Designing a minibinder for the BAZ1A bromodomain

How does a bundle of helices take hold of a surface made largely of loops, where nonpolar side chains lie among acidic groups and exposed backbone? That was the problem posed by this site on the bromodomain of Bromodomain adjacent to zinc finger domain protein 1A (BAZ1A). Covering nonpolar surface generally pays, but polar groups that give up their water need new partners.

Here is the human target sequence: GGVHELSAFEQLVVELVRHDDSWPFLKLVSKIQVPDYYDIIKKPIALNIIREKVNKCEYKLASEFIDDIELMFSNCFEYNPRNTSEAKAGTRLQAFFHIQAQKL

And here is the 91-residue starting minibinder: SEERERRLKERLREVLREMVRELSERYGRSMVHEVSSELRRRLRRRAARGDDGDDPEDIAEEAMAVLRRIREETGDPIFDVLEARLEALRQ

Computed backbone of the complex, before any changes:
Amino acid sequence: GGVHELSAFEQLVVELVRHDDSWPFLKLVSKIQVPDYYDIIKKPIALNIIREKVNKCEYKLASEFIDDIELMFSNCFEYNPRNTSEAKAGTRLQAFFHIQAQKL
Amino acid sequence: SEERERRLKERLREVLREMVRELSERYGRSMVHEVSSELRRRLRRRAARGDDGDDPEDIAEEAMAVLRRIREETGDPIFDVLEARLEALRQ
Repeated sequence: GGVHELSAFEQLVVELVRHDDSWPFLKLVSKIQVPDYYDIIKKPIALNIIREKVNKCEYKLASEFIDDIELMFSNCFEYNPRNTSEAKAGTRLQAFFHIQAQKL
Repeated sequence: SEERERRLKERLREVLREMVRELSERYGRSMVHEVSSELRRRLRRRAARGDDGDDPEDIAEEAMAVLRRIREETGDPIFDVLEARLEALRQ
């Protein structure tokens, strides 16, 4: 809790957004571009939504923040086969996230 | 208008869902993901040039381009039918 923890969440999200492999995760998947996505993924989430939740102080525990980030990756791996550009980007960004999350 | 754009997006989504169904039934889910990934890649390139990634005209144009490529590779005329449906939305 508190201001310092919220600043840490914001800093981590900024680092994720700046990472080269963030492109699949910046915004919610388009219903038009991927018309079956929301038939499969029940809890959609993306970096812009997570950042907004940090800004609105919606995370009370670091675990809640981490859970949303991990959900984001889990959705990616659930929808996309492992050989896709999206899944490969997710694997690399998730590894980066795990390193950065040690700072929490 | 905003309402006309919304209706066009809904119609486009309906055609693209039909495309997913046809691809899945005829070629399986791996083809669906291949087509989806290619379409998303094309739209990312357009967005890098400043275009709106969710513009239904752009989505239809790129989807038709993907269908033409697959038609050439497979020889299956279903892709001509699907392309024609997308073109009809642009009228």

Every structure and outcome you will meet was predicted by computation, and none was measured. Each trial made substitutions in the working design, meaning the best design up to that point.

1. We begin with R13L and G53P. In the binder's first helix, R13 lay against target K31 and hydrogen-bonded to the backbone of K31 and P35. G53, in a loop, bonded through its own backbone to target Q33. With these substitutions, the complex was predicted to form about as readily, so the starting design stayed. P53 kept the backbone bond, while L13 only rested on target P35, and binder L16, R17 and V20 lost some packing. The contacts did not explain why those losses were tolerated.

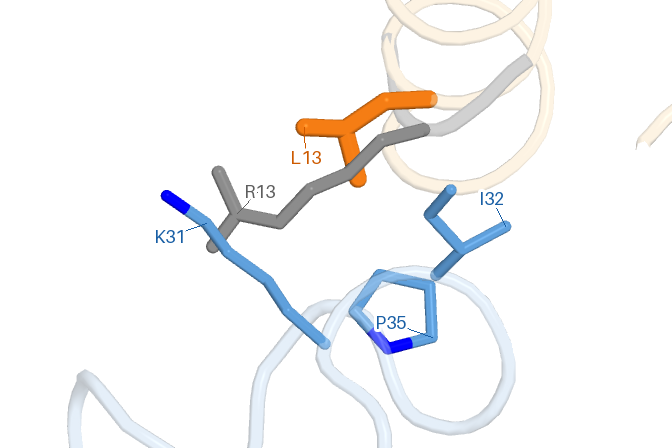
R13L near target K31, I32 and P35, with the old side chain in gray, the new one in orange and target residues in blue. The close-ups each come from a single predicted structure, whose polar contacts are dashed; the text goes by what most predictions agree on, which may be fewer bonds.

2. Next came R4E and S36Q. R4, in the first helix, had no steady contact, and S36, in the second, only grazed target Q33, V34 and Y79. With this pair, the binder was expected to bind far more tightly, and both were carried forward. Q36 hydrogen-bonded to target D36 and Y79, while E4 stayed unengaged. Glutamine probably spanned a gap that serine was too short to cross, although it was not tested alone.

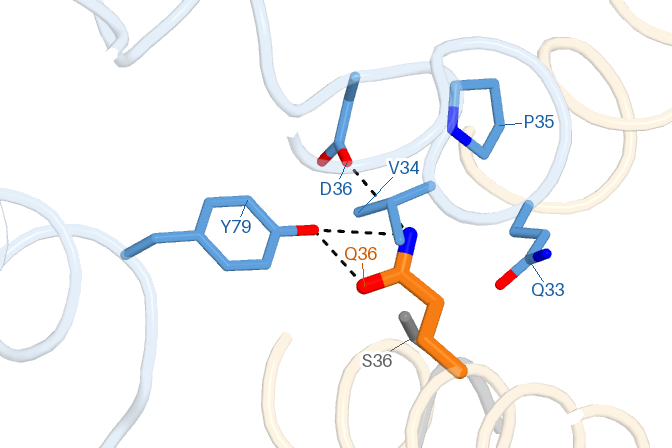
S36Q with target Q33, V34, P35, D36 and Y79.

3. This trial paired R13L, replacing the arginine that held the target backbone at K31 and P35, with E57V, at a third-helix position without steady contact. According to the model, the pair decreased binding, and it was dropped. L13 lay against target K31 and P35, while binder I59 lost touch with target Q33. A leucine side chain cannot donate hydrogen bonds, which may have mattered here, though trial 1 had tolerated it.

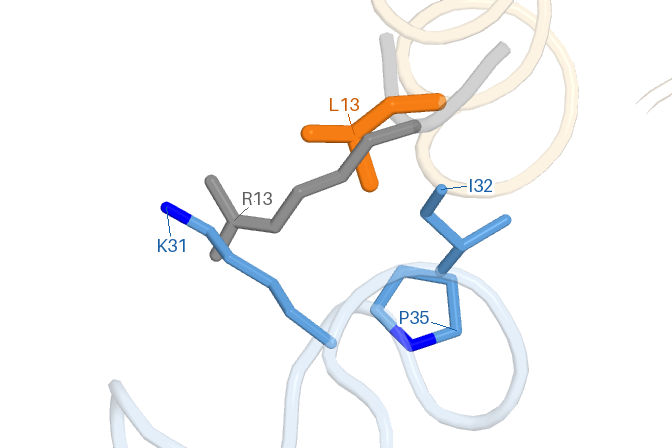
R13L beside target K31, I32 and P35.

4. Now consider K9E, V20R, V35I and Q36E. K9 had rested on target I32, and V20 on target P35 and D36. V35 had no steady partner, and Q36 bonded to target D36 and Y79. Given these substitutions, the binder was predicted to bind far worse, and none was kept. The model could not place it reliably, so there were no new contacts to read. One plausible problem was repulsion between the new E36 and target D36.

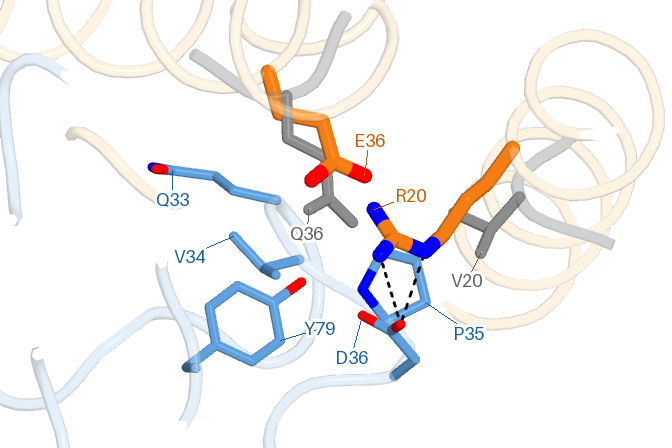
Q36E and V20R with target Q33, V34, P35, D36 and Y79.

5. R17S and S37H followed. R17, in the first helix, lay on target P35, bonded to its backbone and formed a salt bridge with target D39. S37, in the second, just brushed target E86. Applied to the working design, the pair strongly disfavored predicted binding and was discarded. H37 met target S85 and hydrogen-bonded to E86, but S17 scarcely reached target P35. Binder R13 also lost its backbone bonds and sat near the like charge of target K31. The first helix's loosened hold may have outweighed the new contacts in this combination.

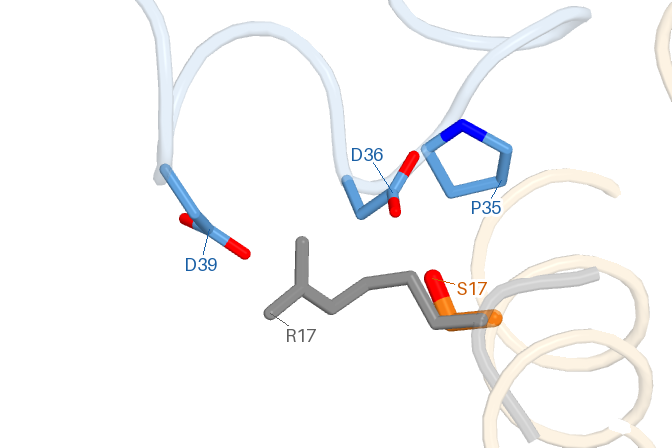
R17S with target P35, D36 and D39.

6. R13L returned, this time with E18A. R13 had bonded to the target backbone at K31 and P35, while E18, on the same helix, had no lasting contact. The computed effect was unfavorable for binding, and the working design stood. L13 spread across target K31, I32 and P35, but binder K9 left target I32, and binder I59 left target Q33. The added packing apparently did not repay the losses.

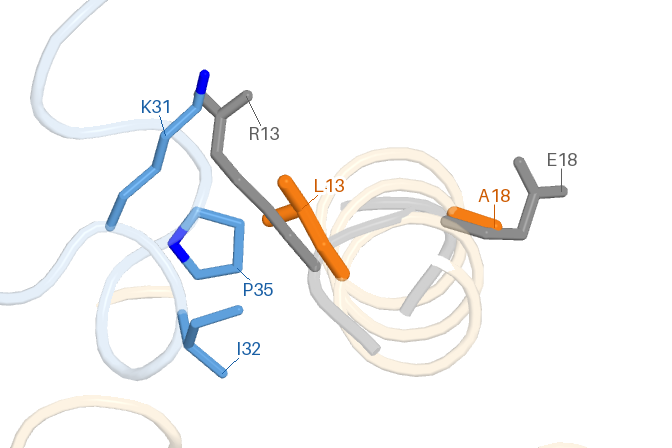
R13L and E18A, shown with target K31, I32 and P35.

7. S37H and R40G both fell in the second helix. S37 had skimmed target E86, while R40 formed a salt bridge with that glutamate and leaned on target V34. After these substitutions, the complex was predicted to form more readily, and both entered the working design. H37 settled against target W23 and E86 and hydrogen-bonded to E86, while G40 hardly touched target Q33. Perhaps removing the long arginine let the histidine ring, a helical turn away, reach the tryptophan, which it had not done in trial 5.

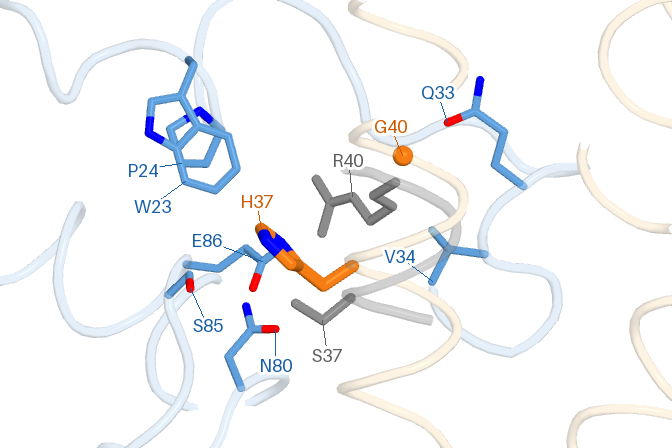
S37H and R40G among target residues including W23, Q33, V34, S85 and E86.

8. Then came R41A and R49Q in the second helix, D51A in the following loop and E57V in the third helix. None of the old residues touched the target steadily. With this set, the binder was expected to bind more tightly, and all were carried forward. The new residues made no steady contacts either, so the interface offered no explanation. An effect on the binder's own fold was possible.

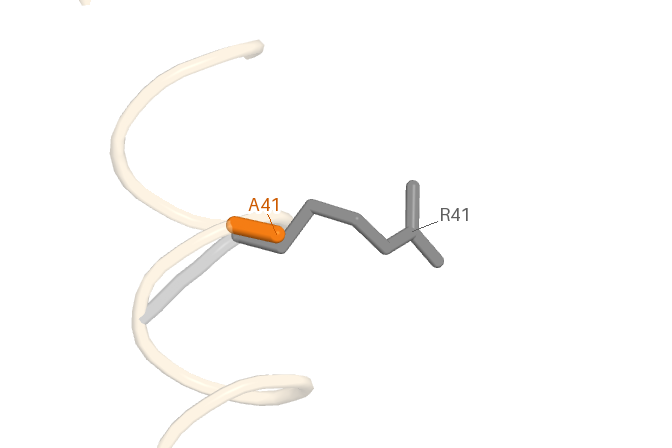
R41A, with no target residue close enough to be drawn.

9. S30D and I70K changed the second and third helices, also at positions without a steady partner. According to the model, they left binding essentially unaffected, and they were not retained. D30 grazed target N83, K70 stayed unengaged, and binder L39 met target Q33. Notice that binder R13 lost its backbone bonds at no evident net cost, which suggested that they were not always essential.

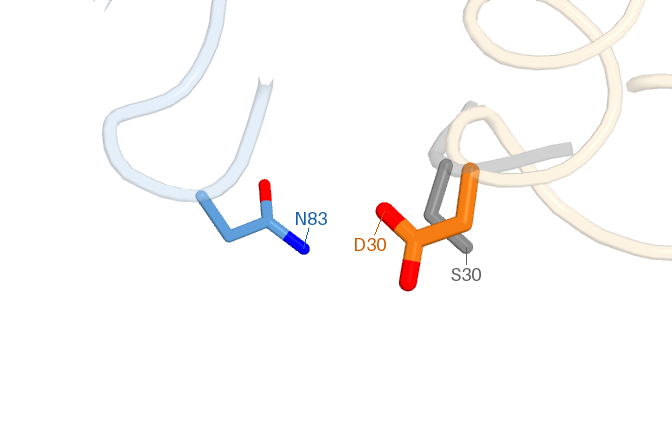
S30D beside target N83.

10. This trial combined K9F, R29N, G40N and L43Y. K9 had lain on target I32, and R29 had formed a salt bridge with target D36. L43 rested on target Q33, which G40 only brushed. Given these substitutions, the binder was expected to bind far worse, and the set was rejected. No dependable arrangement of the complex emerged. Losing the salt bridge or crowding the target loop with aromatic rings could have contributed, but the causes could not be separated.

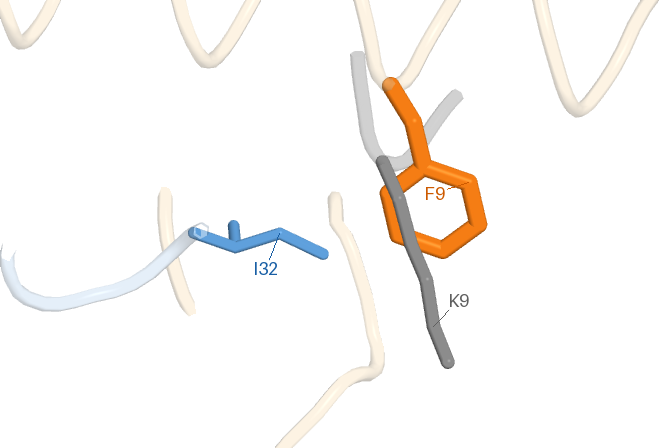
K9F beside target I32.

11. Next were R13F and H37S. R13 had held the target backbone at K31 and P35, and H37 had covered target W23 and E86, bonding to the latter. Applied to the working design, the pair disfavored modelled binding and was set aside. F13 lay across target K31, I32 and P35 without hydrogen bonds. S37 kept the bond to target E86 but lost the packing, and binder H33 parted from target T84. Each replacement did only part of its predecessor's job, and either might have contributed.

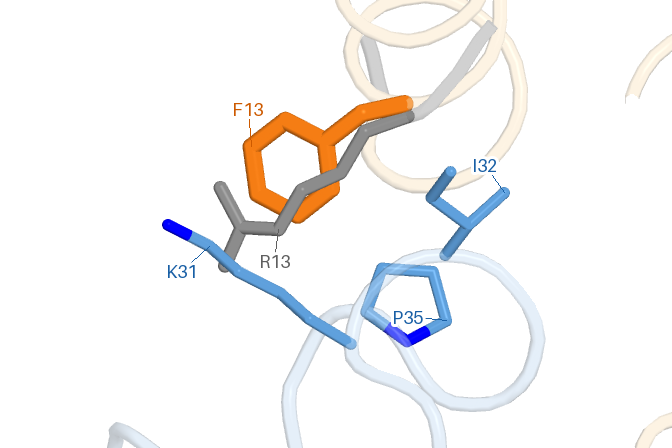
R13F with target K31, I32 and P35.

12. Now take L16F, R17S, H37S and I59M. L16 had touched target I32, and I59 target I32 and Q33. R17 had engaged target P35 and D39, and H37 target W23 and E86. The predicted effect was neutral for binding, so nothing was adopted. F16 reached across target I32, Q33 and P35, and M59 kept the isoleucine's partners. The serines retained only packing on target P35 and a bond to E86. Binder R13 traded its backbone bonds for contact with target I32, while binder R29 gained a hydrogen bond to target Y79. That bond and the broader packing may have offset the losses.

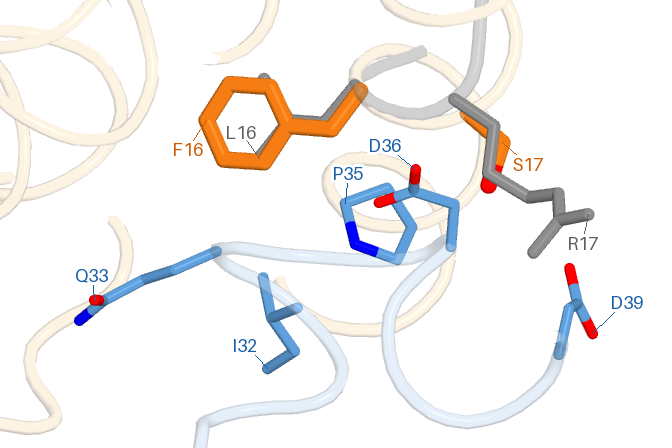
L16F and R17S with target I32, Q33, P35, D36 and D39.

13. V20Y and L43S replaced nonpolar residues that had rested on target P35 and Q33, respectively. With these substitutions, the complex was predicted to form less readily, and neither was kept. Y20 still covered target P35 and bonded to the backbone of target Q33, and S43 also bonded to Q33. Binder R29, however, lost its salt bridge with target D36. The new hydrogen bonds were seemingly a poor exchange for that bridge and the leucine's packing.

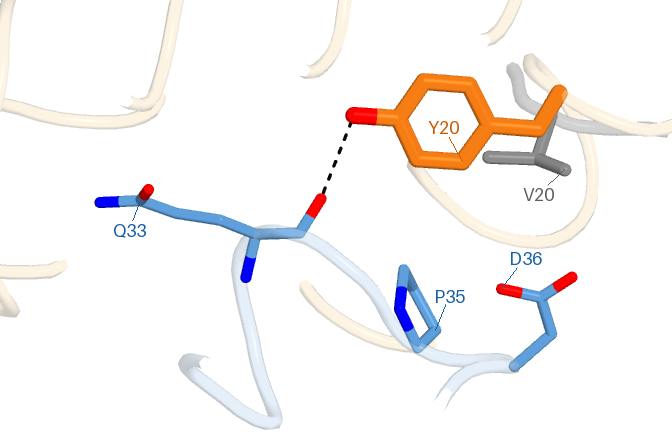
V20Y with target Q33, P35 and D36.

14. R13F was then paired with G40R. R13 had bonded to the target backbone at K31 and P35, while G40 scarcely met target Q33. With this pair, the binder was expected to bind far less tightly, and the working design stayed. F13 lay on target K31 and P35. R40 regained target V34 and the salt bridge with E86, but binder H37 lost its packing on target W23 and E86, and binder H33 left target T84. This fitted the idea that R40 competed with H37, though the phenylalanine may have shared the blame.

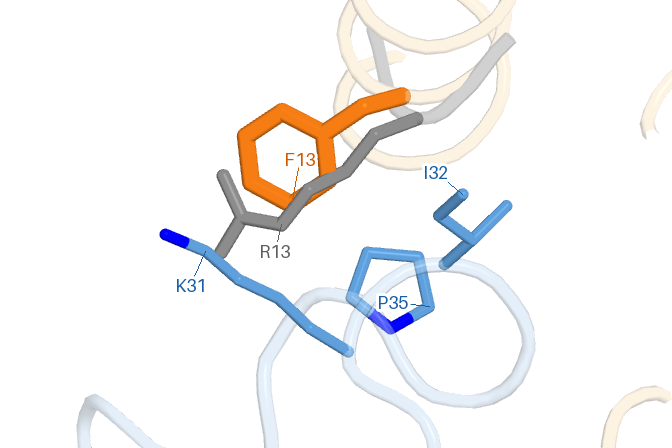
R13F near target K31, I32 and P35.

15. Here the substitutions were E10A, R13L, R17S and A60I. E10 and A60 had no steady contacts. Between them, the arginines had bonded to the target backbone at K31 and P35 and paired with target D39. According to the model, binding was about unchanged, and the set was not carried forward. L13 rested on target K31 and P35, and S17 just grazed P35. Elsewhere, binder R29 bonded to target Y79, as in trial 12, and binder L39 met target Q33. Those gains may have compensated for the missing arginines.

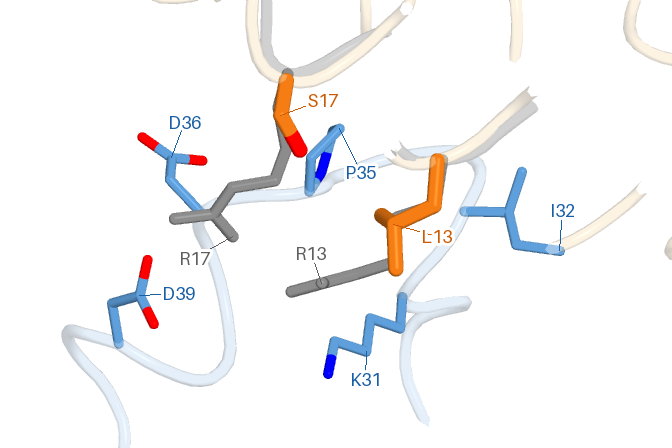
R13L and R17S with target K31, I32, P35, D36 and D39.

16. R13H and R17S replaced the same arginines, the partners of target K31, P35 and D39, with no accompanying changes. Given this pair, the binder was predicted to bind worse, and it was dropped. H13 kept a backbone bond to target K31 and touched K31 and P35, while S17 hardly reached P35. Binder H33, H37 and G53 lost contacts with target T84, W23 and Q33, respectively. This time, it seemed, nothing made up for the shorter side chains.

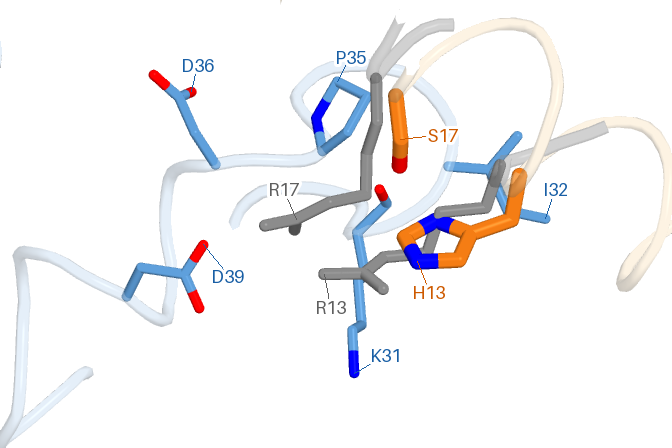
R13H and R17S with target K31, I32, P35, D36 and D39.

17. R17K and R29H altered the binder's salt bridges to target D39 and D36, with R17 also having held target P35. Applied to the working design, they strongly disfavored computed binding and were discarded. K17 kept the bridge and the packing but lost the backbone bond, and H29 made no steady contact. Binder R13 lost its bond to target K31 and sat near that lysine's positive charge. As in trial 13, losing the bridge to target D36 was a likely contributor.

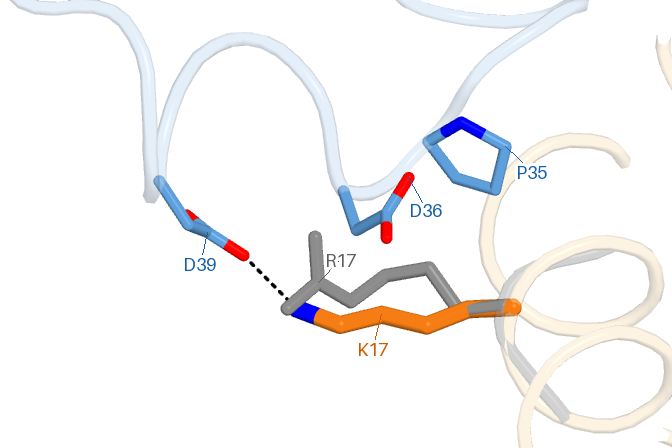
R17K with target P35, D36 and D39.

18. R13E and R17H again changed the arginines that engaged target K31, P35 and D39. The predicted effect was strongly unfavorable for binding, and neither was adopted. The binder's position on the target became too uncertain to assign contacts. Glutamate cannot donate hydrogen bonds as arginine does, and histidine is mostly uncharged, so this helix face probably became a poor match for backbone carbonyls and nearby aspartates.

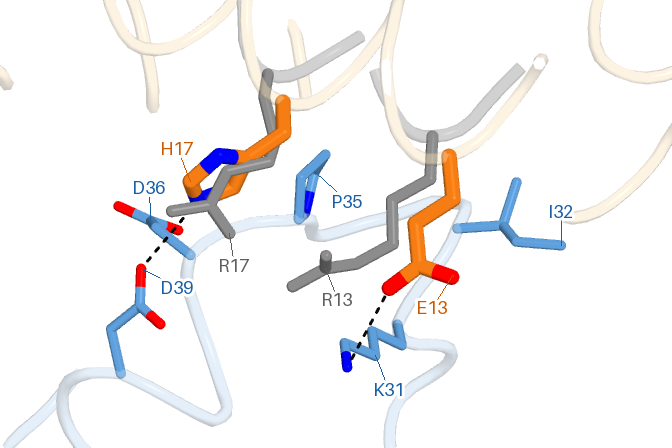
R17H and R13E with target K31, I32, P35, D36 and D39.

The best design overall was the one from trial 8, carrying R4E, S36Q, S37H, R40G, R41A, R49Q, D51A and E57V. It was predicted to bind far better than the starting design, with a confidently modelled interface.

Here is its sequence: SEEEERRLKERLREVLREMVRELSERYGRSMVHEVQHELGARLRRRAAQGADGDDPVDIAEEAMAVLRRIREETGDPIFDVLEARLEALRQ

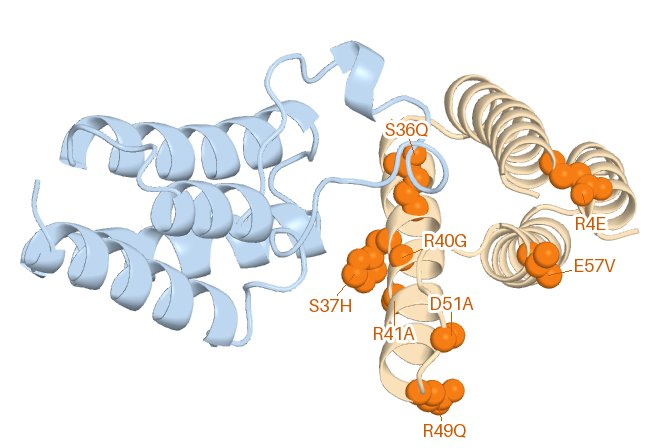
The whole final complex, with the target in pale blue, the binder in pale orange and side chains that differ from the start as orange spheres.

So what did this target want? The predictions favored covering the target loop from I32 to P35 with binder K9 and the nonpolar L12, L16, V20, L43 and I59. Beside these, they favored long, positive hydrogen-bond donors: binder R13 for the loop backbone, R17 for target P35 and D39, and R29 for target D36. Replacing R13 or R17 was sometimes tolerated alongside other changes but never came with an improvement, and every trial that lost the R29 bridge fared worse.

In the second helix, the predictions favored a neutral glutamine at 36, long enough to reach target Y79, and a histidine at 37 against target W23 and E86, with glycine at 40. They argued against acidic residues at binder positions 13 and 36, against restoring R40 beside H37, and against trading packing and a salt bridge for extra hydrogen bonds. Because the substitutions always came in groups, each of these preferences remained an inference from combinations.